The target was a PAS domain-containing protein from an unclassified Bradyrhizobium, and the sequence used may be just one of its domains. The binding site comprised a helix, a neighboring strand and their adjoining loops.

Target sequence: MPPKMMGPKIMLCRNPLPLPDHLDDRLQAAVALWQGLKRAENSMPFADDLAQSAVGRLHKAFLLKVFTKPERFRFEFASAGLPEAVIGKFADETTPDAAFGYLRAQASATVEAGEPTLLRLTETSSRELSRLLLPLWENGEVALLLGVVQG

Starting minibinder, 70 residues: MSFAEYIAREELEDNGYADYVENARLVSEEDGVLTFIAPRKDDPSSKPLTVKIYATEEEGKIDLKGIEIE

Predicted complex (target, then binder):
Amino acid sequence: MPPKMMGPKIMLCRNPLPLPDHLDDRLQAAVALWQGLKRAENSMPFADDLAQSAVGRLHKAFLLKVFTKPERFRFEFASAGLPEAVIGKFADETTPDAAFGYLRAQASATVEAGEPTLLRLTETSSRELSRLLLPLWENGEVALLLGVVQG
Amino acid sequence: MSFAEYIAREELEDNGYADYVENARLVSEEDGVLTFIAPRKDDPSSKPLTVKIYATEEEGKIDLKGIEIE
């Protein structure tokens, strides 16, 4: 069912889109943490510089370890507001939760771009949420994703 | 690959249509609907699936409203 408020044409979405200038306070806190970890002129911080305790101070935050060949994403951590039961599971092994809808798609897009991404999910089933993914570098590749859910 | 293409592929996989993922392609972009056609890779003469993604692009994000597989 098409949304009533959309314009006459949608351009093909580029991957990823730049983050908006204004973010919700929880999302902005995650961006500030991520930005503060950057060294020198690097476009993203190193995974080793992100303390799990810092992530734990964010609400509805999680970490995905990035695997290659094949590409898979494993939950390494989940803070308050997200189910602890996902920790240690791959995203392709979990039953879709509203917080994790299309997470693999967003994760793949974030790895490919090496830039933050923001996805808003507006489902007819009653819940709107936004999810931010922030990439972190290790050994020449994106190795870790910091995720934060708002909504 | 565009964000919409990643979303269409994940939806196909999650609904048991992995055989339709490889050749899925965008065929129209009109009135807030992105339409993908997904032929089956091992039997392209069979009826393809259609994935419709209801979405907007807004200032640095995709606003996903809904997805249908037909």

All structures and binding effects described here came from calculation rather than experiment.

In the starting design, the binder's first helix lay against the target helix. Binder F3 and Y6 packed around target A105 and A109, while binder E10 hydrogen-bonded to the backbone of target Y102, R104 and A105. Binder E13 and D14 formed salt bridges with target R104. Alongside, the binder's fourth strand paired with the target strand through backbone hydrogen bonds from I62 and L64.

The first candidate, K61R/I67V, had much higher predicted affinity than the start. On the binder's fourth strand, R61 packed on target L118 and R120 as lysine had, still near a like charge, and the smaller V67 still touched target Y102. The pose shifted, however: binder I62 gained a backbone hydrogen bond with target L118, and binder F3 and E57 reached target C13 and L12, respectively. The extended strand pairing may explain the gain. Both replacements were carried forward in the best design so far.

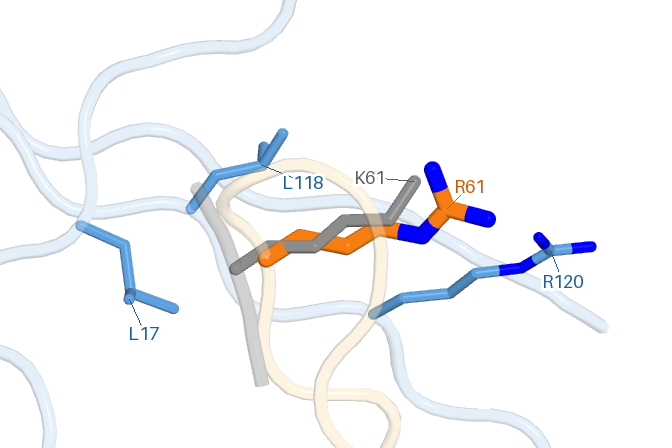
K61R beside target L17, L118 and R120, with the old side chain in gray, the new one in orange and target residues in blue. In every panel, a dashed line is a polar contact in that particular model; only those that persist from model to model count as bonds in the text.

For E10D/K65Q, the predicted effect was strongly negative. Binder E10 had hydrogen-bonded to the backbone at the start of the target helix. The shorter aspartate kept a salt bridge with target R104 but lost those bonds and the packing on target Y102. Binder position 65 only grazed the target either way, so reduced reach at position 10 seemed the likelier cause.

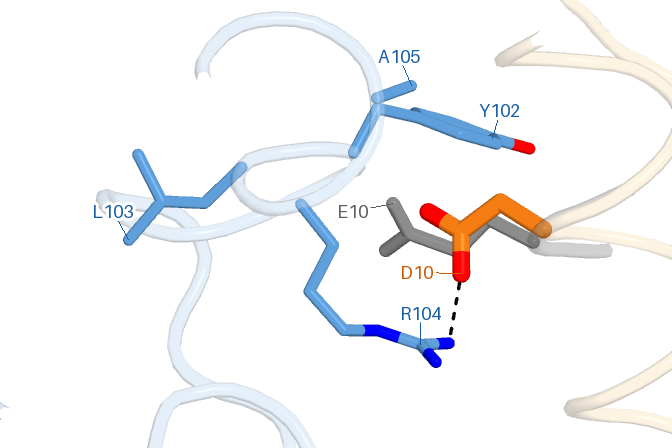
E10D near target Y102, L103, R104 and A105.

E10F/E13P also lowered predicted affinity sharply, and the binder could not be placed with confidence. Both glutamates had formed salt bridges with target R104. Phenylalanine cannot supply their polar interactions, and proline tends to disrupt a helix, so either could have been responsible.

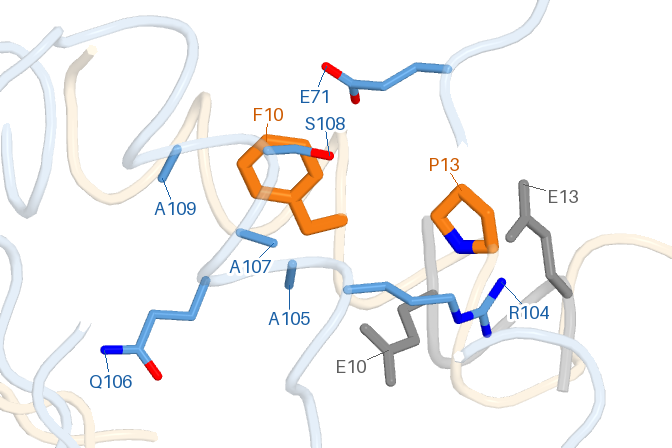
E10F/E13P laid onto the earlier design's pose, near target R104, A105 and S108.

With E57S/R61K, predicted affinity was probably lower. On the binder's third strand, serine gave up the packing of E57 on target L12 and L17. Binder K61 still touched target L118 but no longer packed on R120, though it stayed near that positive charge. Either loss could have carried a cost.

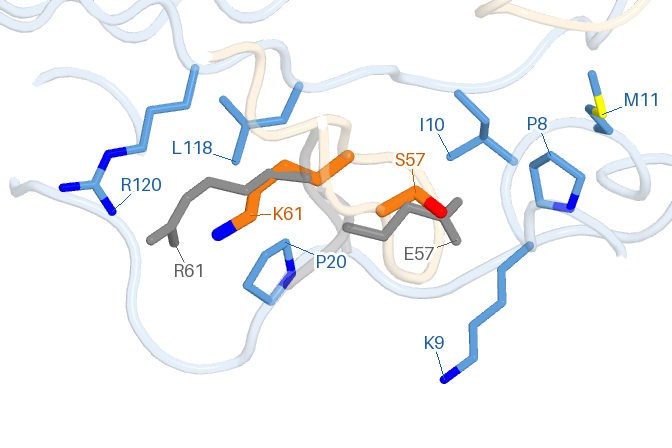
R61K/E57S with target residues including M11, L118 and R120.

M1A/E10D had a large negative predicted effect. The binder's first residue kept its hydrogen bond to target E112, which used its backbone. Binder D10 bonded to the backbone of target A105 but lost the bonds to Y102 and R104, along with the salt bridge. A second poor result with aspartate strengthened the inference that it was too short here.

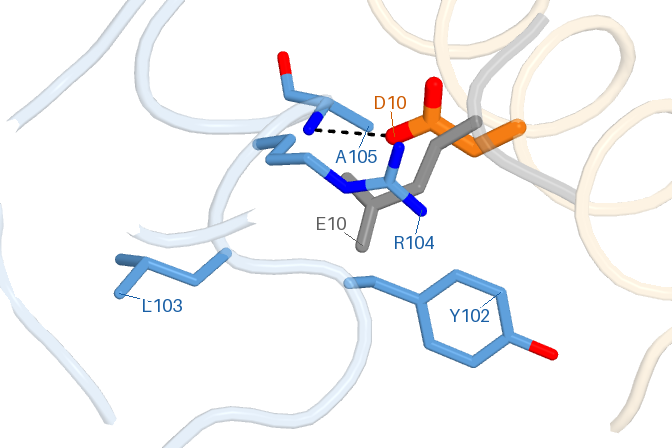
E10D with target Y102, R104 and A105.

Predicted affinity was lower for L26R/I62Y. Binder position 26, on the first strand, barely reached the target in either form. Y62 preserved the strand pairing and the packing on target C13 and L119 but lost target L12, while binder E10 lost its salt bridge. Binder E57 gained contact with target M11, yet the bulkier ring may have fitted less well than isoleucine.

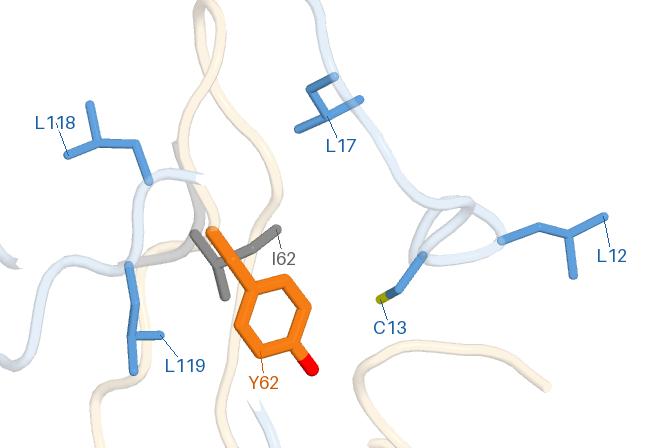
I62Y among target L12, C13, L118 and L119.

Y6D/L64F gave much lower predicted affinity. In the binder helix, Y6 had covered target A105, S108 and A109 and hydrogen-bonded to E112, whereas the small, charged aspartate touched only A105. Binder L64 had packed on target Y102 and L121, with backbone bonds to R120 and T122. In a shifted pose, F64 paired with target I10 instead, so both parts of the interface were disturbed.

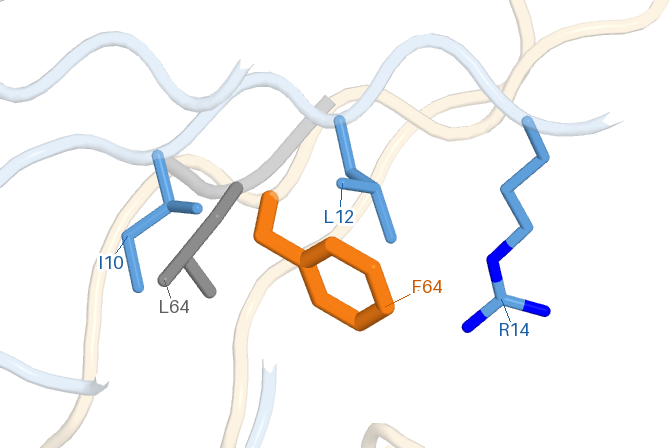
L64F near target I10, L12 and R14, with the old binder laid onto the new pose.

The predicted effect of I7W/L64Y was likewise strongly negative. W7 in the binder helix still packed on target Y102, as isoleucine had, but the pose moved and binder Y64 had no stable contact with the target. Enlarging both side chains around target Y102 may have left too little room for the strands to pair there.

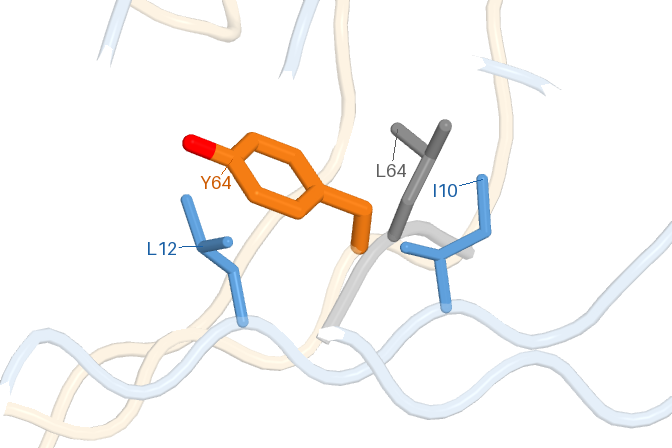
L64Y near target I10 and L12, with the old binder laid onto the new pose.

For D63E/L64F, predicted affinity fell steeply. Binder D63 had packed on target R120, but in the altered pose E63 met target M11. Binder F64 retained contact with target Y102 while again trading the original backbone bonds for pairing with target I10. The recurrence suggested that an aromatic ring at position 64 made the original arrangement less favorable.

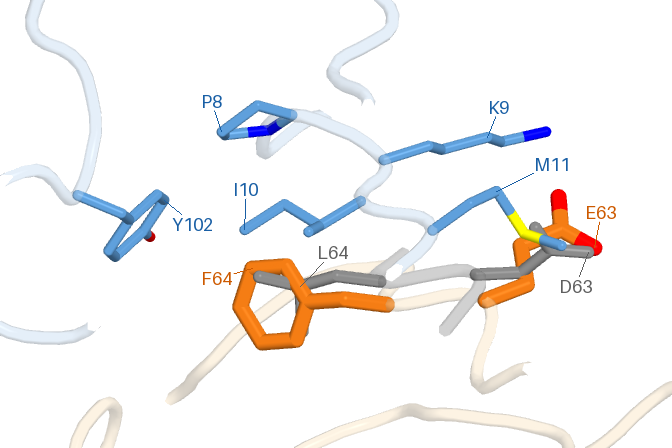
L64F/D63E near target I10, M11 and Y102, with the old binder laid onto the new pose.

I7N/E57N produced much lower predicted affinity, with no reliable pose. Binder I7 had offered a nonpolar surface to target Y102, and binder E57 had lain against target L12 and L17. The short, polar asparagine was plausibly a poor substitute in either role, but there were no new contacts to judge from.

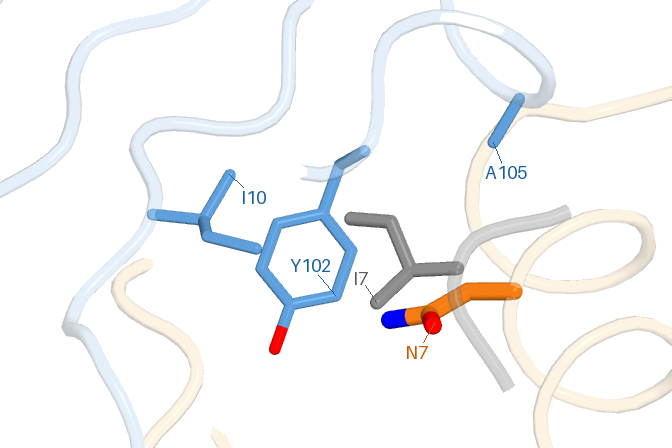
I7N with target I10, Y102 and A105.

The predicted effect was negative for I7L/E13A. Binder L7 kept target Y102 and added A105, while alanine removed the salt bridge from binder position 13 to target R104. Contacts with target C13 and L17 also disappeared elsewhere. The lost charge pair was a reasonable explanation, although leucine could have contributed.

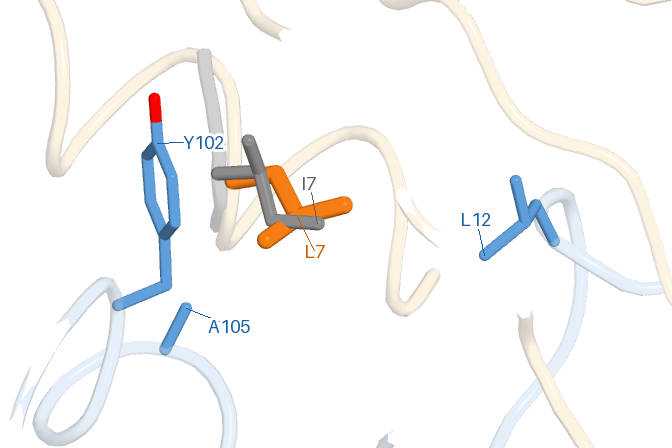
I7L beside target L12, Y102 and A105.

With F3H/L64F, predicted affinity was far lower. The more polar histidine at binder position 3 kept target Q106, A109 and L119 but lost C13 and A105. This time binder F64 retained leucine's packing and backbone bonds, although the pose shifted and binder E10 lost its bond to the backbone of target R104. Poorer nonpolar packing at position 3, strain from the ring at 64, or both may have been at work.

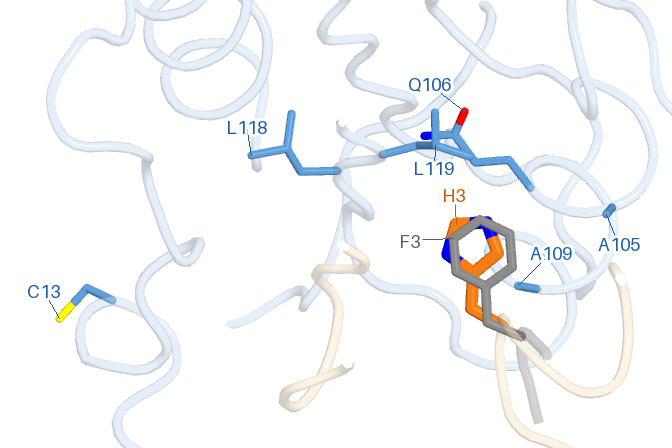
F3H among target C13, A105, Q106, A109 and L119.

E30R/R61M left predicted affinity about the same. Binder position 30 made no lasting contact with either charge. Binder M61 packed on target L118 and R120 like arginine, without placing a positive charge beside R120. Removing that apparent repulsion brought no net benefit in this pair, suggesting that a long side chain mattered more than its charge. Neither replacement was kept.

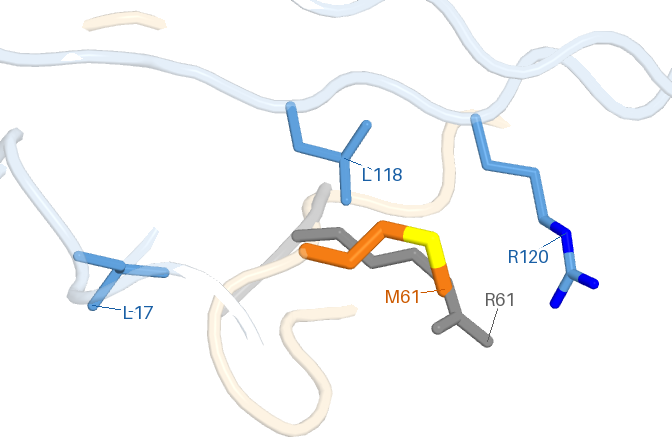
R61M beside target L17, L118 and R120.

Predicted affinity was higher for E10Q/G60N. Binder Q10 had glutamate's length without its charge: it lost the salt bridge and some backbone bonds, but packed on target Y102, R104 and A105 and still bonded to the A105 backbone. In the binder loop before the fourth strand, G60 had only brushed the target. As the pose shifted, N60 packed on target L17, hydrogen-bonded to E115 and made a backbone bond with L118. These additions may have outweighed the losses, though neither replacement was tested alone. This became the best design so far.

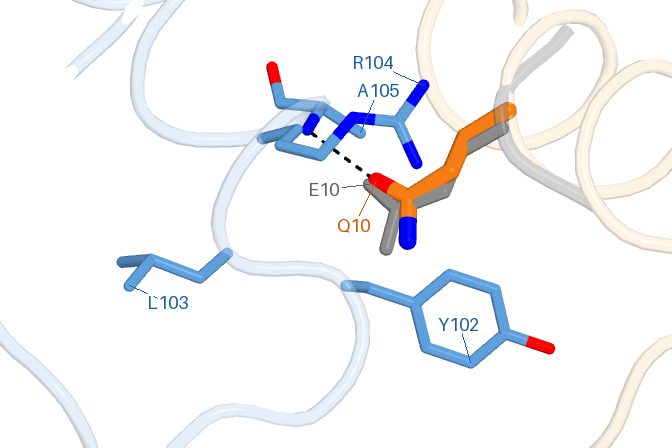
E10Q near target Y102, R104 and A105.

F3M/K65H had a positive predicted effect. Binder F3 had by then been packing on target Q106, A109 and L119, and methionine kept these while also reaching T117. Its flexible, nonpolar chain may have better suited the space between the target's helix and strand. Binder H65 remained peripheral, like the lysine before it, and its contribution was unclear. Both were carried into the best design so far.

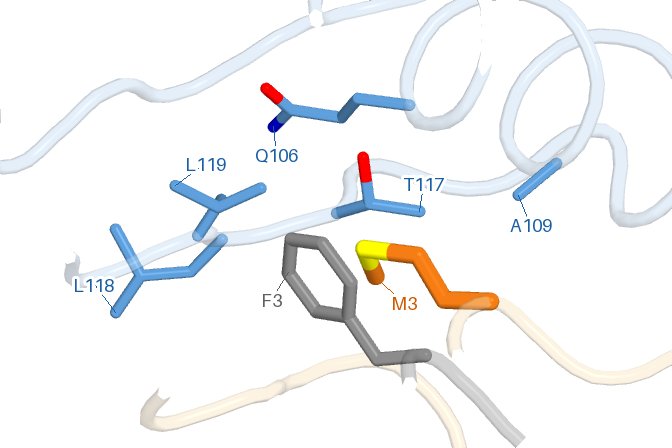
F3M among target Q106, A109, T117 and L119.

For I62M/L64N, predicted affinity dropped greatly. Binder I62 and L64 had paired with the target strand and packed on target L119, L121 and Y102. Neither new residue held a stable contact, and binder N60 lost its hydrogen bonds as the pose moved. Although backbone atoms made the pairing, it seemed to depend on well-fitting nonpolar side chains.

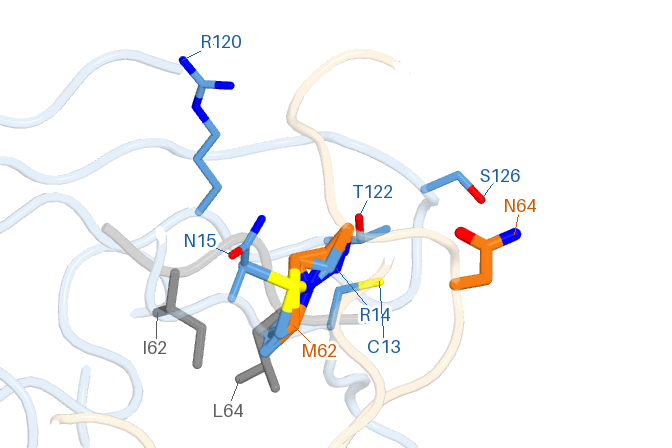
L64N/I62M near target C13, R14, R120 and T122, with the old binder laid onto the new pose.

Q10E/V67I, which restored two starting residues, lowered predicted affinity. Binder E10 regained its salt bridge with target R104, but the pose shifted and binder I67 only skimmed target Y102, where valine had packed. The salt bridge did not rescue the pair, which suggested that valine, glutamine or both fitted this design better.

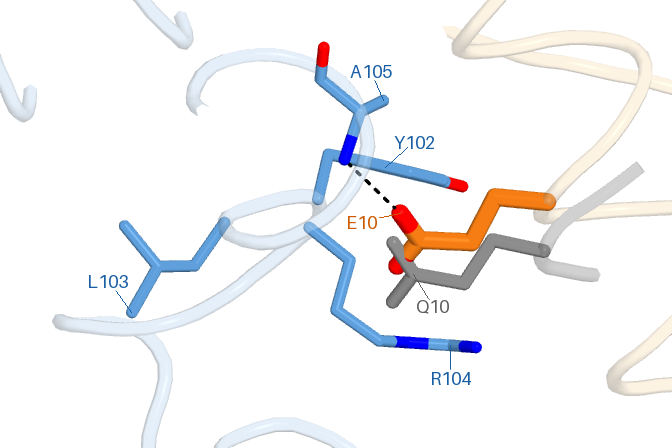
Q10E with target Y102, R104 and A105.

The predicted effect of E58P/L64I was large and negative. Binder position 58 had no regular target contact before or after, but proline could have distorted the third strand. Binder I64 kept the backbone bonds and the packing on target L121, yet lost Y102 in a shifted pose. Even an isomer of leucine, branching closer to the backbone, did not reproduce its fit.

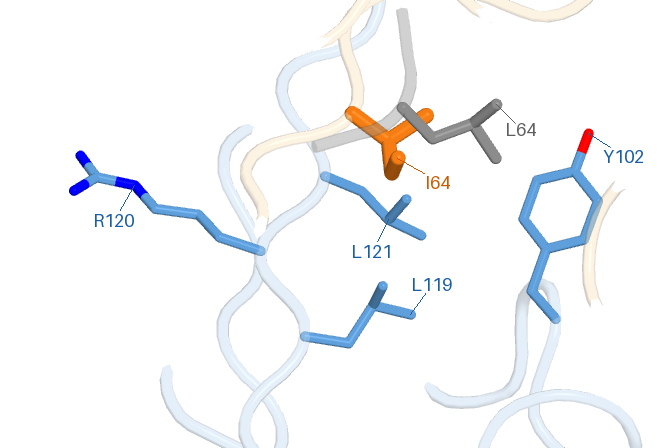
L64I near target Y102, L119, R120 and L121.

Y6L/H65D yielded lower predicted affinity. Binder L6 still covered target A105, S108 and A109 but lost tyrosine's packing and hydrogen bond with E112, and binder M3 lost target L119. Binder D65, like histidine, hardly touched the target. The missing ring and hydroxyl at position 6 offered the most direct explanation.

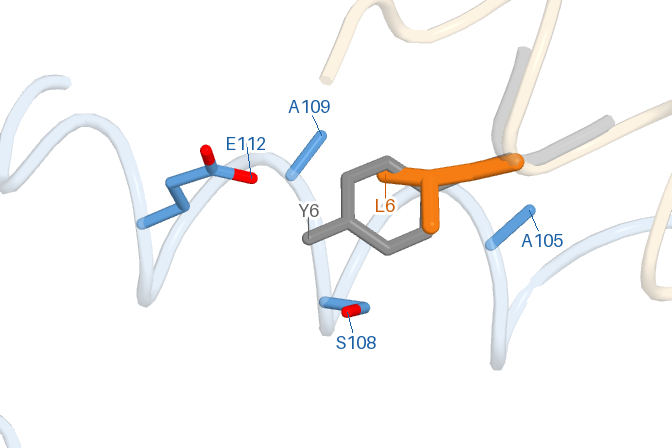
Y6L beside target A105, S108, A109 and E112.

The best design overall was the one that added F3M/K65H to K61R/I67V and E10Q/G60N. Its predicted affinity was much higher than that of the start, and its interface was modelled with confidence.

Final sequence: MSMAEYIARQELEDNGYADYVENARLVSEEDGVLTFIAPRKDDPSSKPLTVKIYATEEENRIDLHGVEIE

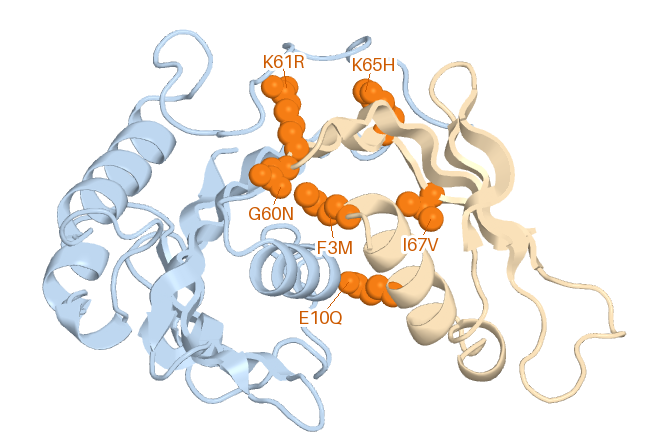
The final complex, with the target in pale blue, the binder in pale orange and side chains that differ from the start as orange spheres.

Because replacements came in pairs, the preferences at individual positions remained inferences. In the binder helix, the predictions favored flexible, nonpolar methionine at position 3 between target A109 and L119, tyrosine at 6 to reach target E112, and isoleucine at 7 against target Y102. Position 10 appeared to need a polar side chain long enough to engage the start of the target helix, with glutamine serving well and no charge required. Acidic residues at binder positions 13 and 14 complemented target R104.

Along the target strand, the predictions favored backbone pairing from L118 to T122, supported by binder I62 and especially L64. Asparagine at binder position 60 added a hydrogen bond to target E115, a long side chain at 61 covered target L118, and valine at 67 met target Y102. They argued against aspartate at binder position 10, small or polar substitutes for the helix's packing residues, prolines within the helix or strands, and any of the aromatic, polar or differently branched alternatives tried at 64.